The target was a type II toxin-antitoxin system toxin of the RelE/ParE family, from the Bacteroidota/Chlorobiota group.

Target sequence: MEYYQEAWDFLMRVDEKTRAKIADNITKASCTLDPKLLKKLTGEVWEFRTLYNSKQYRMLAFWDKRDKEQTLVIATHGFVKKVGKVPQKEIDKTTNIMKEYFNNKK

Starting nanobody, numbered sequentially like the target: QVQLVESGGGLVQAGGSLRLSCAASGSDSGMLEMGWYRQAPGKQRELVAVIIGIIFKGYADSVEGRSTISSDNAKNTVYLQLSSLKPEDTAVYYCNAVEDEDPETQKLEDYWGQGTQVTVSS

Modelled complex:
């Protein structure tokens, strides 16, 4: 699994318990298809979900499946979700990063 | 009960290197995160490096490019390799671990070592 700089920065800014919980849930999501942990938002954009201390954390990601021998999960950024839907601007951000990623990677 | 024991500190000349070790005992295989923090006299404790399984390694800007965190899961030990040391790196270095005490209640407990002194002379 790979992380863009903004995703790294988000994880380094949260406290150690919050960071540990987010990372644990990402690991669990790779082993289960639990919609509480991992959900498809649209097209090729996915969200990792964590509820901790009454806050809803999100890490948006996409998949690189072009290598037959391994699939990469690419985390683009994280945020605390407010009430309602994930804002379109966050989805667009991941979509734009994904387009650049595939334009640059062989 | 989880106990963390740091070692590897000491006096080193500027430009030198040290390897800090943190051995965890009394824990099962449930550690979610381990990391290193440091506190210089008169300053707040700051994050230096963190490792979470094989997924994530993170470093503070002040040590990026000069430090490497690694783990030996067979020994429940985490290492911090510091190189190109500067007098500004002088601090007490603390090991931290986060355990998932009860996954169903989302209770996380953190543990801290006693600290190991690193002194970098000019």
């Amino acid at each position: 699994m790979e992380y863009y700089q903004e995703a790294w920065d988000f994880l380094m800014r949260v406290d150690e318990k919050t960071r540990a919980k987010i990372a644990d849930n990402i690991t669990k999501a790779s082993c289960t298809l639990d919609p509480k942990l991992l959900k498809k938002l649209t097209g090729e954009v996915w969200e990792f979900r964590t509820l901790y201390n009454s806050k809803q954390y999100r890490m948006l990601a996409f998949w690189d499946k072009r290598d037959k021998e391994q699939t990469l999960v690419i985390a683009t950024h994280g945020f605390v979700k407010k009430v309602g839907k994930v804002p379109q601007k966050e989805i667009d951000k991941t979509t734009n990063i994904m387009k650049e990623y595939f334009n640059n990677k062989k | 009960q989880v106990q963390l024991v740091e070692s590897g500190g000491g006096l080193v000349q500027a430009g030198g290197s040290l390897r800090l070790s943190c051995a965890a005992s009394g824990s099962d295989s449930g550690m979610l995160e381990m990391g290193w923090y440091r506190q210089a006299p008169g300053k707040q404790r700051e994050l230096v490096a963190v490792i979470i399984g094989i997924i994530f390694k993170g470093y503070a800007d002040s040590v990026e490019g000069r430090s490497t965190i690694s783990s030996d899961n067979a020994k429940n030990t985490v290492y911090l390799q510091l190189s190109s040391l500067k007098p500004e790196d002088t601090a007490v270095y603390y090991c931290n671990a986060v355990e998932d005490e009860d996954p169903e209640t989302q209770k996380l407990e953190d543990y801290w070592g006693q600290g190991t002194q690193v002194t970098v002379s000019s």

All structures and binding outcomes here are computational predictions, and none has been measured.

## Round 1

The nanobody substitutions E33T+Q106D were predicted to be harmful. They removed a negative charge from CDR1 and added one to CDR3. Neither the starting design nor this variant could be placed reliably on the target, so no contact explained the decline, and the start remained the current lead.

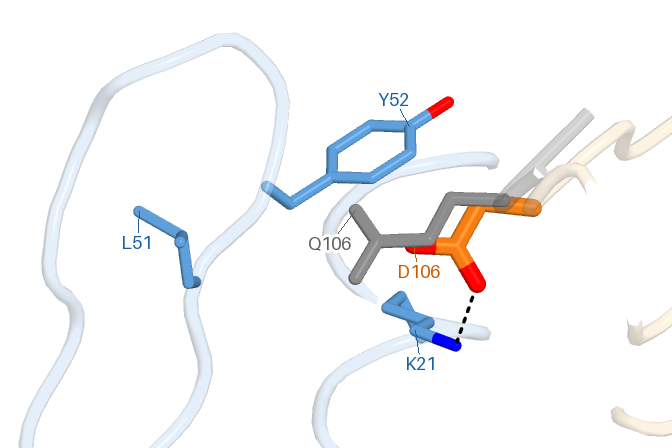
Q106D near target K21, L51 and Y52, with the old side chain gray, the new one orange and target residues blue. Each close-up shows one of several predicted models, with close polar atoms joined by dashes; only those that persist from model to model count as bonds in the text.

## Round 2

V98A+L108Y scored below the current lead and was discarded. One hydrophobic CDR3 side chain shrank and another became aromatic, but the binding geometry remained too uncertain to interpret.

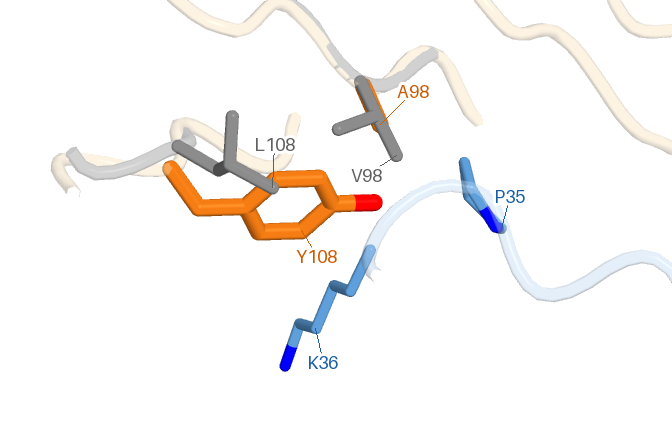
L108Y and V98A near target P35 and K36, with the old binder laid onto the new pose.

## Round 3

F56N+K57V, in CDR2, was predicted to be harmless. A defined pose emerged, with N56 resting against target W8 and V57 grazing it. This brought no advantage, and the pair was not kept.

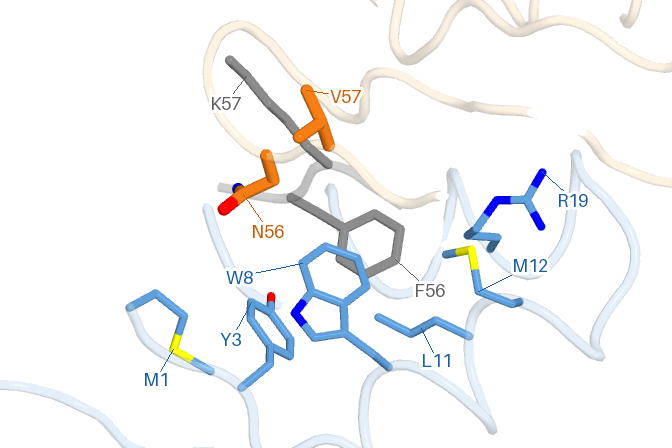
F56N and K57V with target M1, Y3, W8, L11, M12 and R19.

## Round 4

E33T+I55R+Q106D+D110S scored above the start and became the current lead. In the now well-defined complex, T33 lay against target A20, and D106 formed a salt bridge with target K21. S110 hydrogen-bonded to target E16 and nestled against E16 and K17, while R55 had no consistent partner.

Because E33T+Q106D alone had been unfavorable, the gain appeared to require I55R, D110S or both. Serine plausibly suited a site where aspartate would have faced the negative charge of target E16.

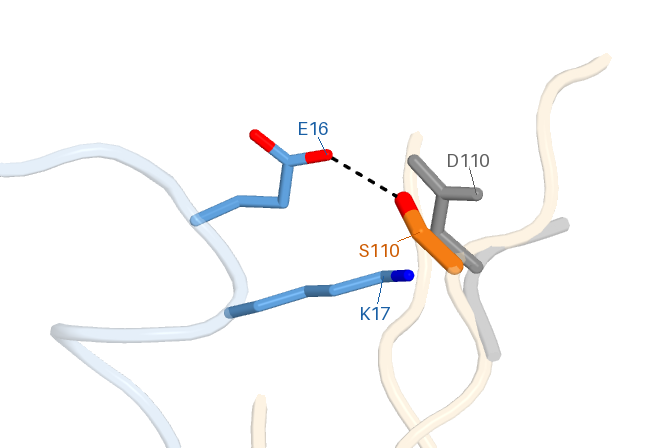
D110S beside target E16 and K17.

## Round 5

L32V+S110D was predicted to be harmful and was dropped. L32 in CDR1 had touched target A20 and D24, and S110 had bonded to target E16, but the variant lost its reliable pose altogether. Repulsion between D110 and target E16 was a reasonable explanation, although the shorter valine could also have contributed.

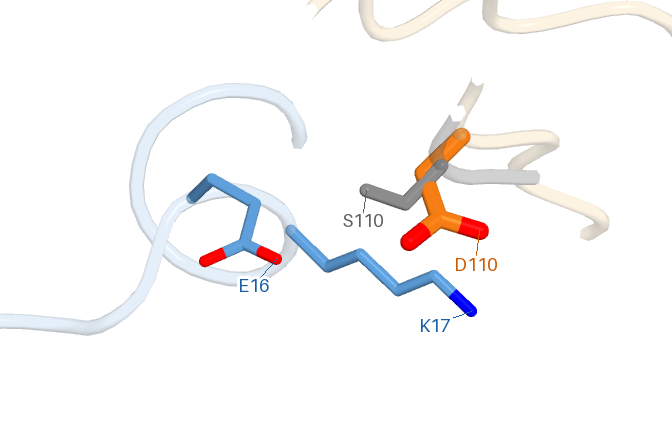
S110D beside target E16 and K17.

## Round 6

D100R, in CDR3, was predicted to be helpful and was carried forward. The aspartate had sat close to another acid, target D24, and arginine turned that repulsion into a salt bridge.

R100 now lay near the positive target K28, while binder D106 lost some close contact with target K21 and approached D24. The new charge pair apparently outweighed these costs.

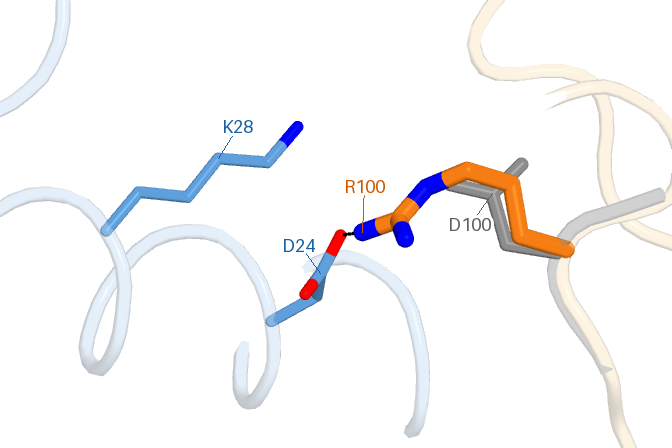
D100R with target D24 and K28.

## Round 7

L32I+G53N scored above the current lead and replaced it. I32 preserved leucine's contacts with target A20 and D24. In CDR2, N53 donated or accepted a hydrogen bond at target T27, where glycine had made no lasting contact. Binder D106 also gained a backbone hydrogen bond with target K21. The added polar contacts offered a likely explanation, though the round did not separate the two substitutions.

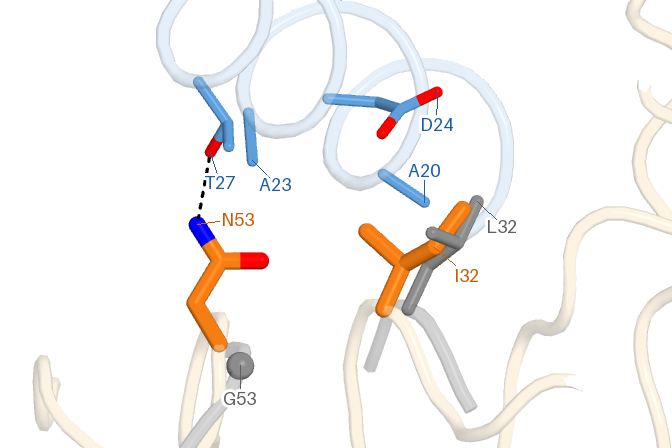
L32I and G53N with target A20, A23, D24 and T27.

## Round 8

F56N alone was predicted to be harmless and was not adopted. The phenyl ring had rested against target M1, Y3 and W8. Asparagine kept the aromatic neighbors and hydrogen-bonded to the M1 backbone.

Elsewhere, binder V50 lost contact with target M12, D106 lost its backbone bond with target K21, and framework D61 approached the like-charged target D9. Gains and losses seemed to cancel.

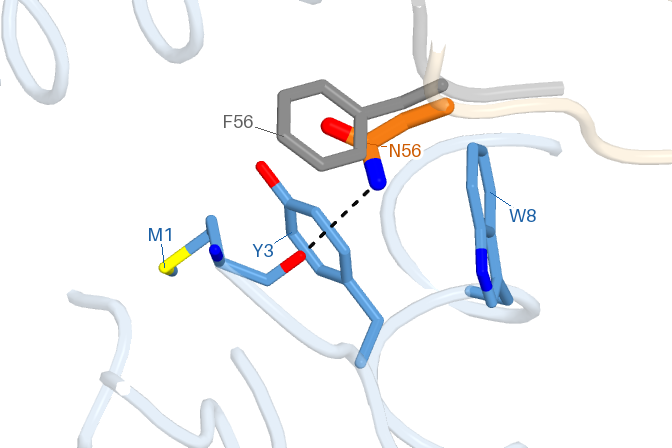
F56N with target M1, Y3 and W8.

## Round 9

Y59T+V98N scored below the current lead and was set aside. Position 59 only brushed target M12 with either side chain. V98 had fitted against target E16 and A20, whereas N98 retained only A20. Binder S110 also lost its hold on target E16, and L108 separated from target K17. A polar residue at 98 may have unsettled CDR3 along this helix, although Y59T could not be excluded as a cause.

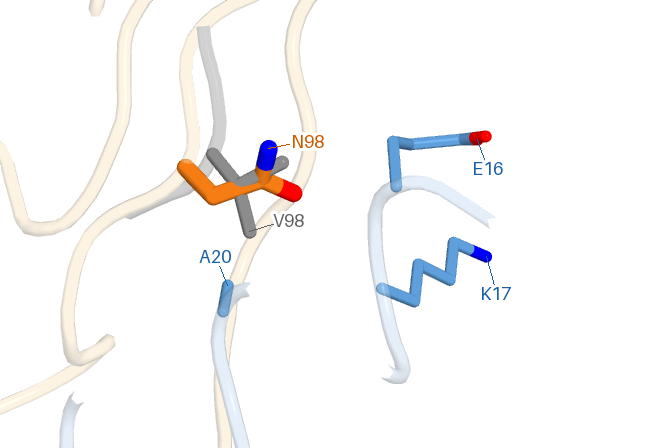
V98N with target E16, K17 and A20.

## Round 10

E104G scored level with the current lead, which was retained. Neither residue engaged the target consistently, suggesting that this part of CDR3 could give up a charged side chain at little cost.

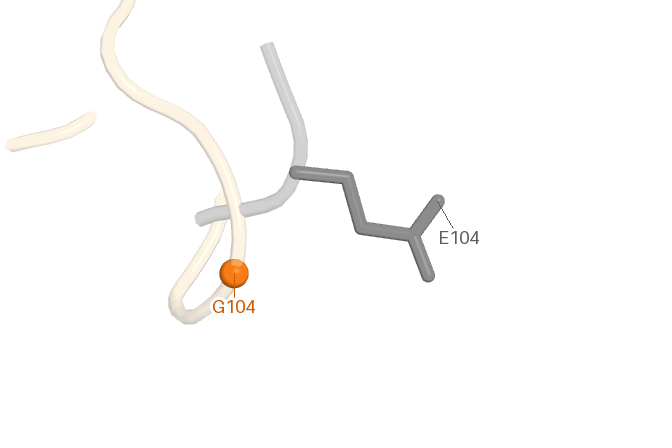
E104G, with no target residue close enough to be drawn.

## Round 11

G58F+Y59N+V98Y+S110T was predicted to be very harmful and was rejected. No dependable pose remained. G58 had lightly touched target W8 and M12, and Y59 had skimmed M12, while V98 and S110 had both met target E16. Larger side chains at 58, 98 and 110 may have crowded the interface, but no single substitution could be blamed.

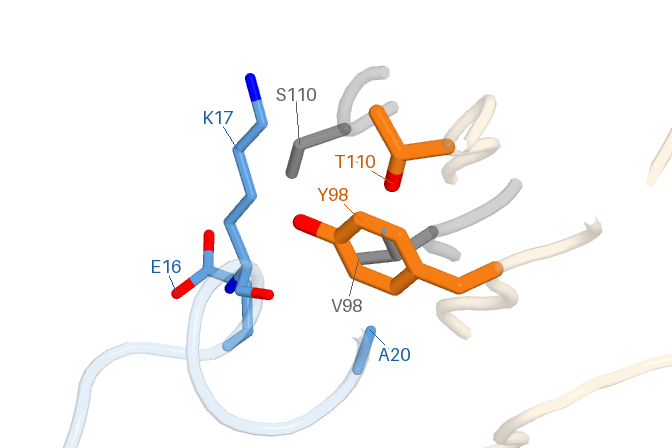
V98Y and S110T with target E16, K17 and A20.

## Round 12

F56N+E99K scored above the current lead and took its place. N56 again bonded to the target M1 backbone and lay against Y3 and W8. Binder V50 shifted from target M12 to W8, and D106 lost its backbone bond with target K21.

Since F56N alone had been neutral on the same lead, the gain pointed to E99K, by itself or in combination. Position 99 had no stable target contact before or after, so any effect was presumably indirect, perhaps through the charge balance of the acidic CDR3.

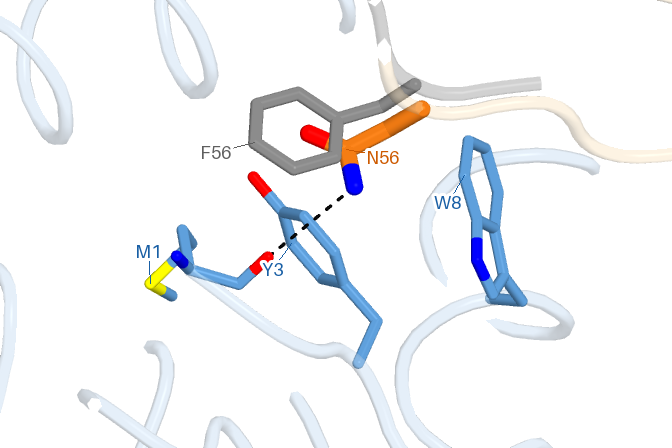
F56N beside target M1, Y3 and W8.

## Round 13

I32H scored far below the current lead and was not kept. Isoleucine had spanned target A20 and D24, but histidine touched only D24. The polar ring probably fitted poorly over alanine's small nonpolar surface, and renewed contact between binder D106 and target K21 did not compensate.

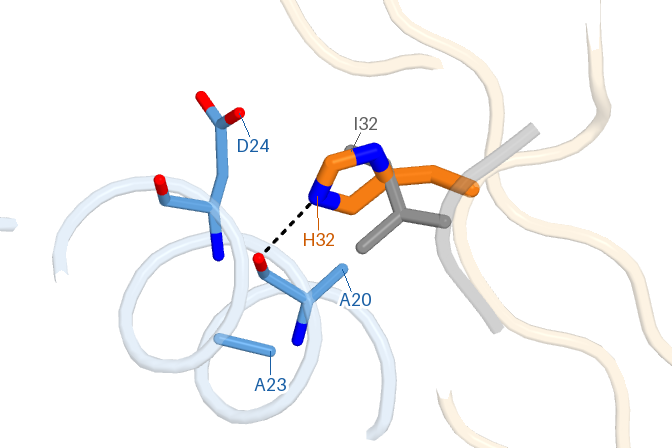
I32H with target A20, A23 and D24.

## Round 14

I32N was predicted to be harmful, leaving the current lead in place. Asparagine kept target A20 but lost D24, the reverse of histidine. Together, these rounds suggested that position 32 needed an aliphatic side chain able to cover both.

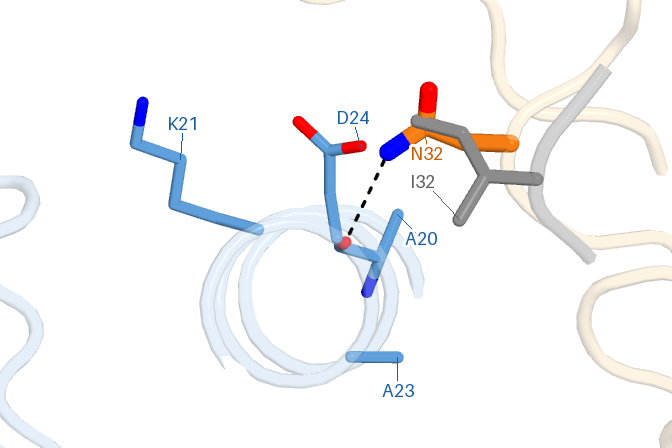
I32N with target A20, K21, A23 and D24.

## Round 15

N56G+V98T scored far below the current lead and was discarded. Glycine gave up the target M1 backbone bond and the Y3 contact, keeping only a faint touch on W8. Threonine, though shaped like valine, retained target A20 but lost E16. Binder V50 also moved from target W8 to M12. CDR2 and CDR3 both lost contacts, and their shares of the decline were unresolved.

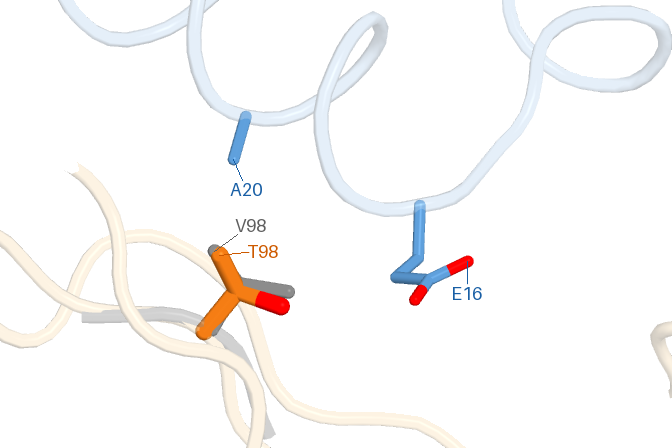
V98T with target E16 and A20.

## Round 16

N53A was predicted to be harmful, so N53 stayed. Alanine could not make the hydrogen bond to target T27 and found no other steady partner, while binder V50 traded target W8 for M12. This single substitution supported the inference that the asparagine had contributed in round 7.

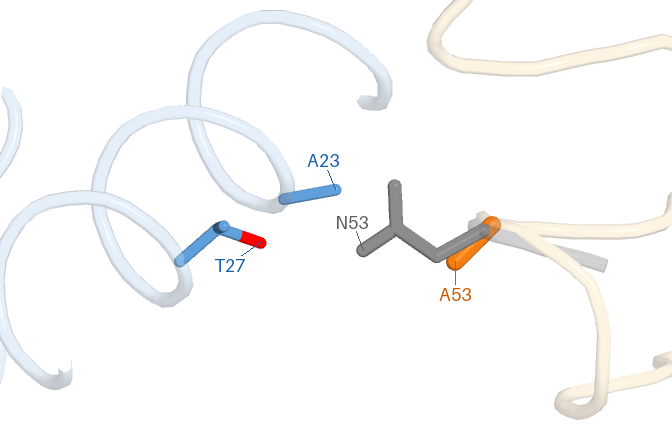
N53A with target A23 and T27.

## Round 17

I54R, in CDR2, was predicted to be helpful and gave a new current lead. Neither side chain made a persistent target contact, so the contacts did not explain the gain. Arginine may have influenced the loop's conformation or the binder's overall charge.

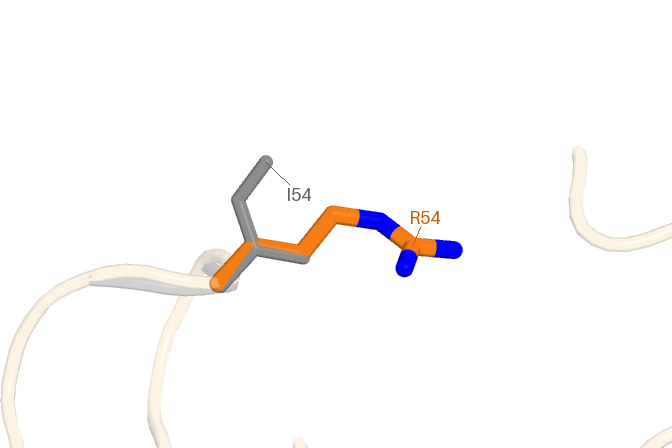
I54R, with no target residue near enough to be drawn.

## Round 18

N56I scored below the current lead and was dropped. Isoleucine kept target W8 but lost Y3 and the M1 backbone bond. Binder V50 slipped from target W8 to M12, and binder I52 left target A23, although L108 gained contact with target Y52. As phenylalanine had been tolerated earlier, the problem was probably reach or shape more than hydrophobicity.

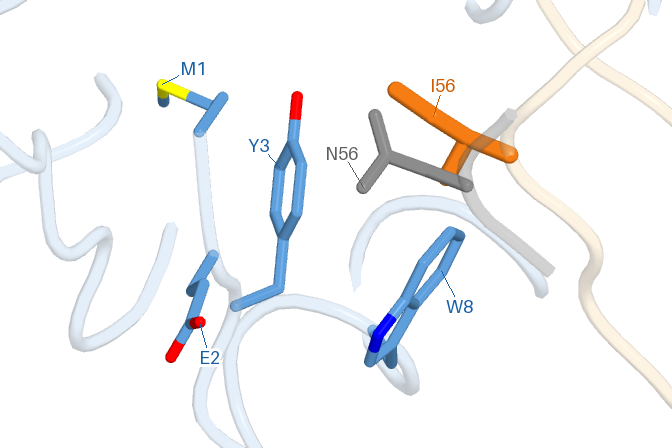
N56I with target M1, E2, Y3 and W8.

## Round 19

N56P was predicted to be harmful and was not retained. Proline still touched target Y3 and W8 but could not donate a hydrogen bond to M1, and binder V50 lost target W8. Its ring may also have constrained the loop. Both favored residues at 56, asparagine and phenylalanine, had reached target M1, whereas glycine, isoleucine and proline had not.

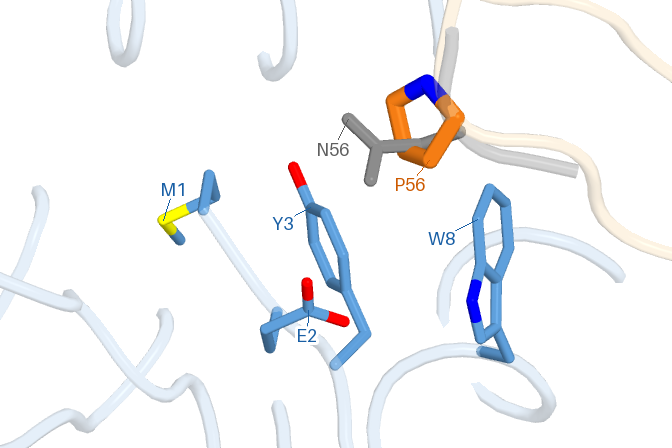
N56P with target M1, E2, Y3 and W8.

## What the predictions favored

The best design came from round 17 and scored far above the start, with a confidently modelled interface. It carried L32I+E33T+G53N+I54R+I55R+F56N+E99K+D100R+Q106D+D110S.

Final sequence: QVQLVESGGGLVQAGGSLRLSCAASGSDSGMITMGWYRQAPGKQRELVAVIINRRNKGYADSVEGRSTISSDNAKNTVYLQLSSLKPEDTAVYYCNAVKREDPETDKLESYWGQGTQVTVSS

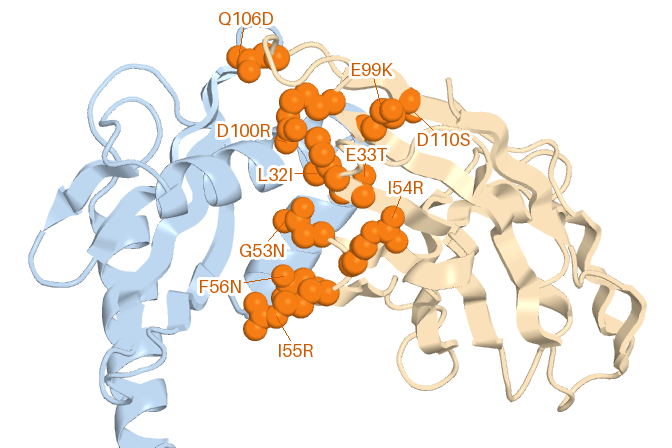
The final complex, with the target pale blue, the binder pale orange and side chains that differ from the start as orange spheres.

Along the target helix from E16 to K28, the predictions favored nonpolar side chains around A20 and complementary polar groups on either side. Binder I32, T33, V98 and L108 surrounded target A20. Binder R100 paired with target D24, and D106 with target K21 and K28. Position 53 favored a hydrogen-bond partner for target T27, and a small, uncharged serine at 110 appeared to suit target E16, which binder N96 and W112 also touched.

Near the target's N-terminus, position 56 favored a side chain reaching M1, Y3 and W8 together. Binder R55, never tested alone, ultimately bonded to the target M1 backbone and formed a salt bridge with E2. Binder V50 and I52 covered target W8, while framework L47 met target M12 and Y37 hydrogen-bonded to target R19. Positive residues at binder positions 54 and 99 accompanied gains without steady contacts.

The predictions argued against polar replacements for binder I32, an acid at 100 facing target D24, and substitutions that broke the links from 53 to target T27 or from 56 to target M1. Less certainly, because they were tested only in combinations, they also disfavored polar or bulky residues at 98 and an acid at 110 beside target E16.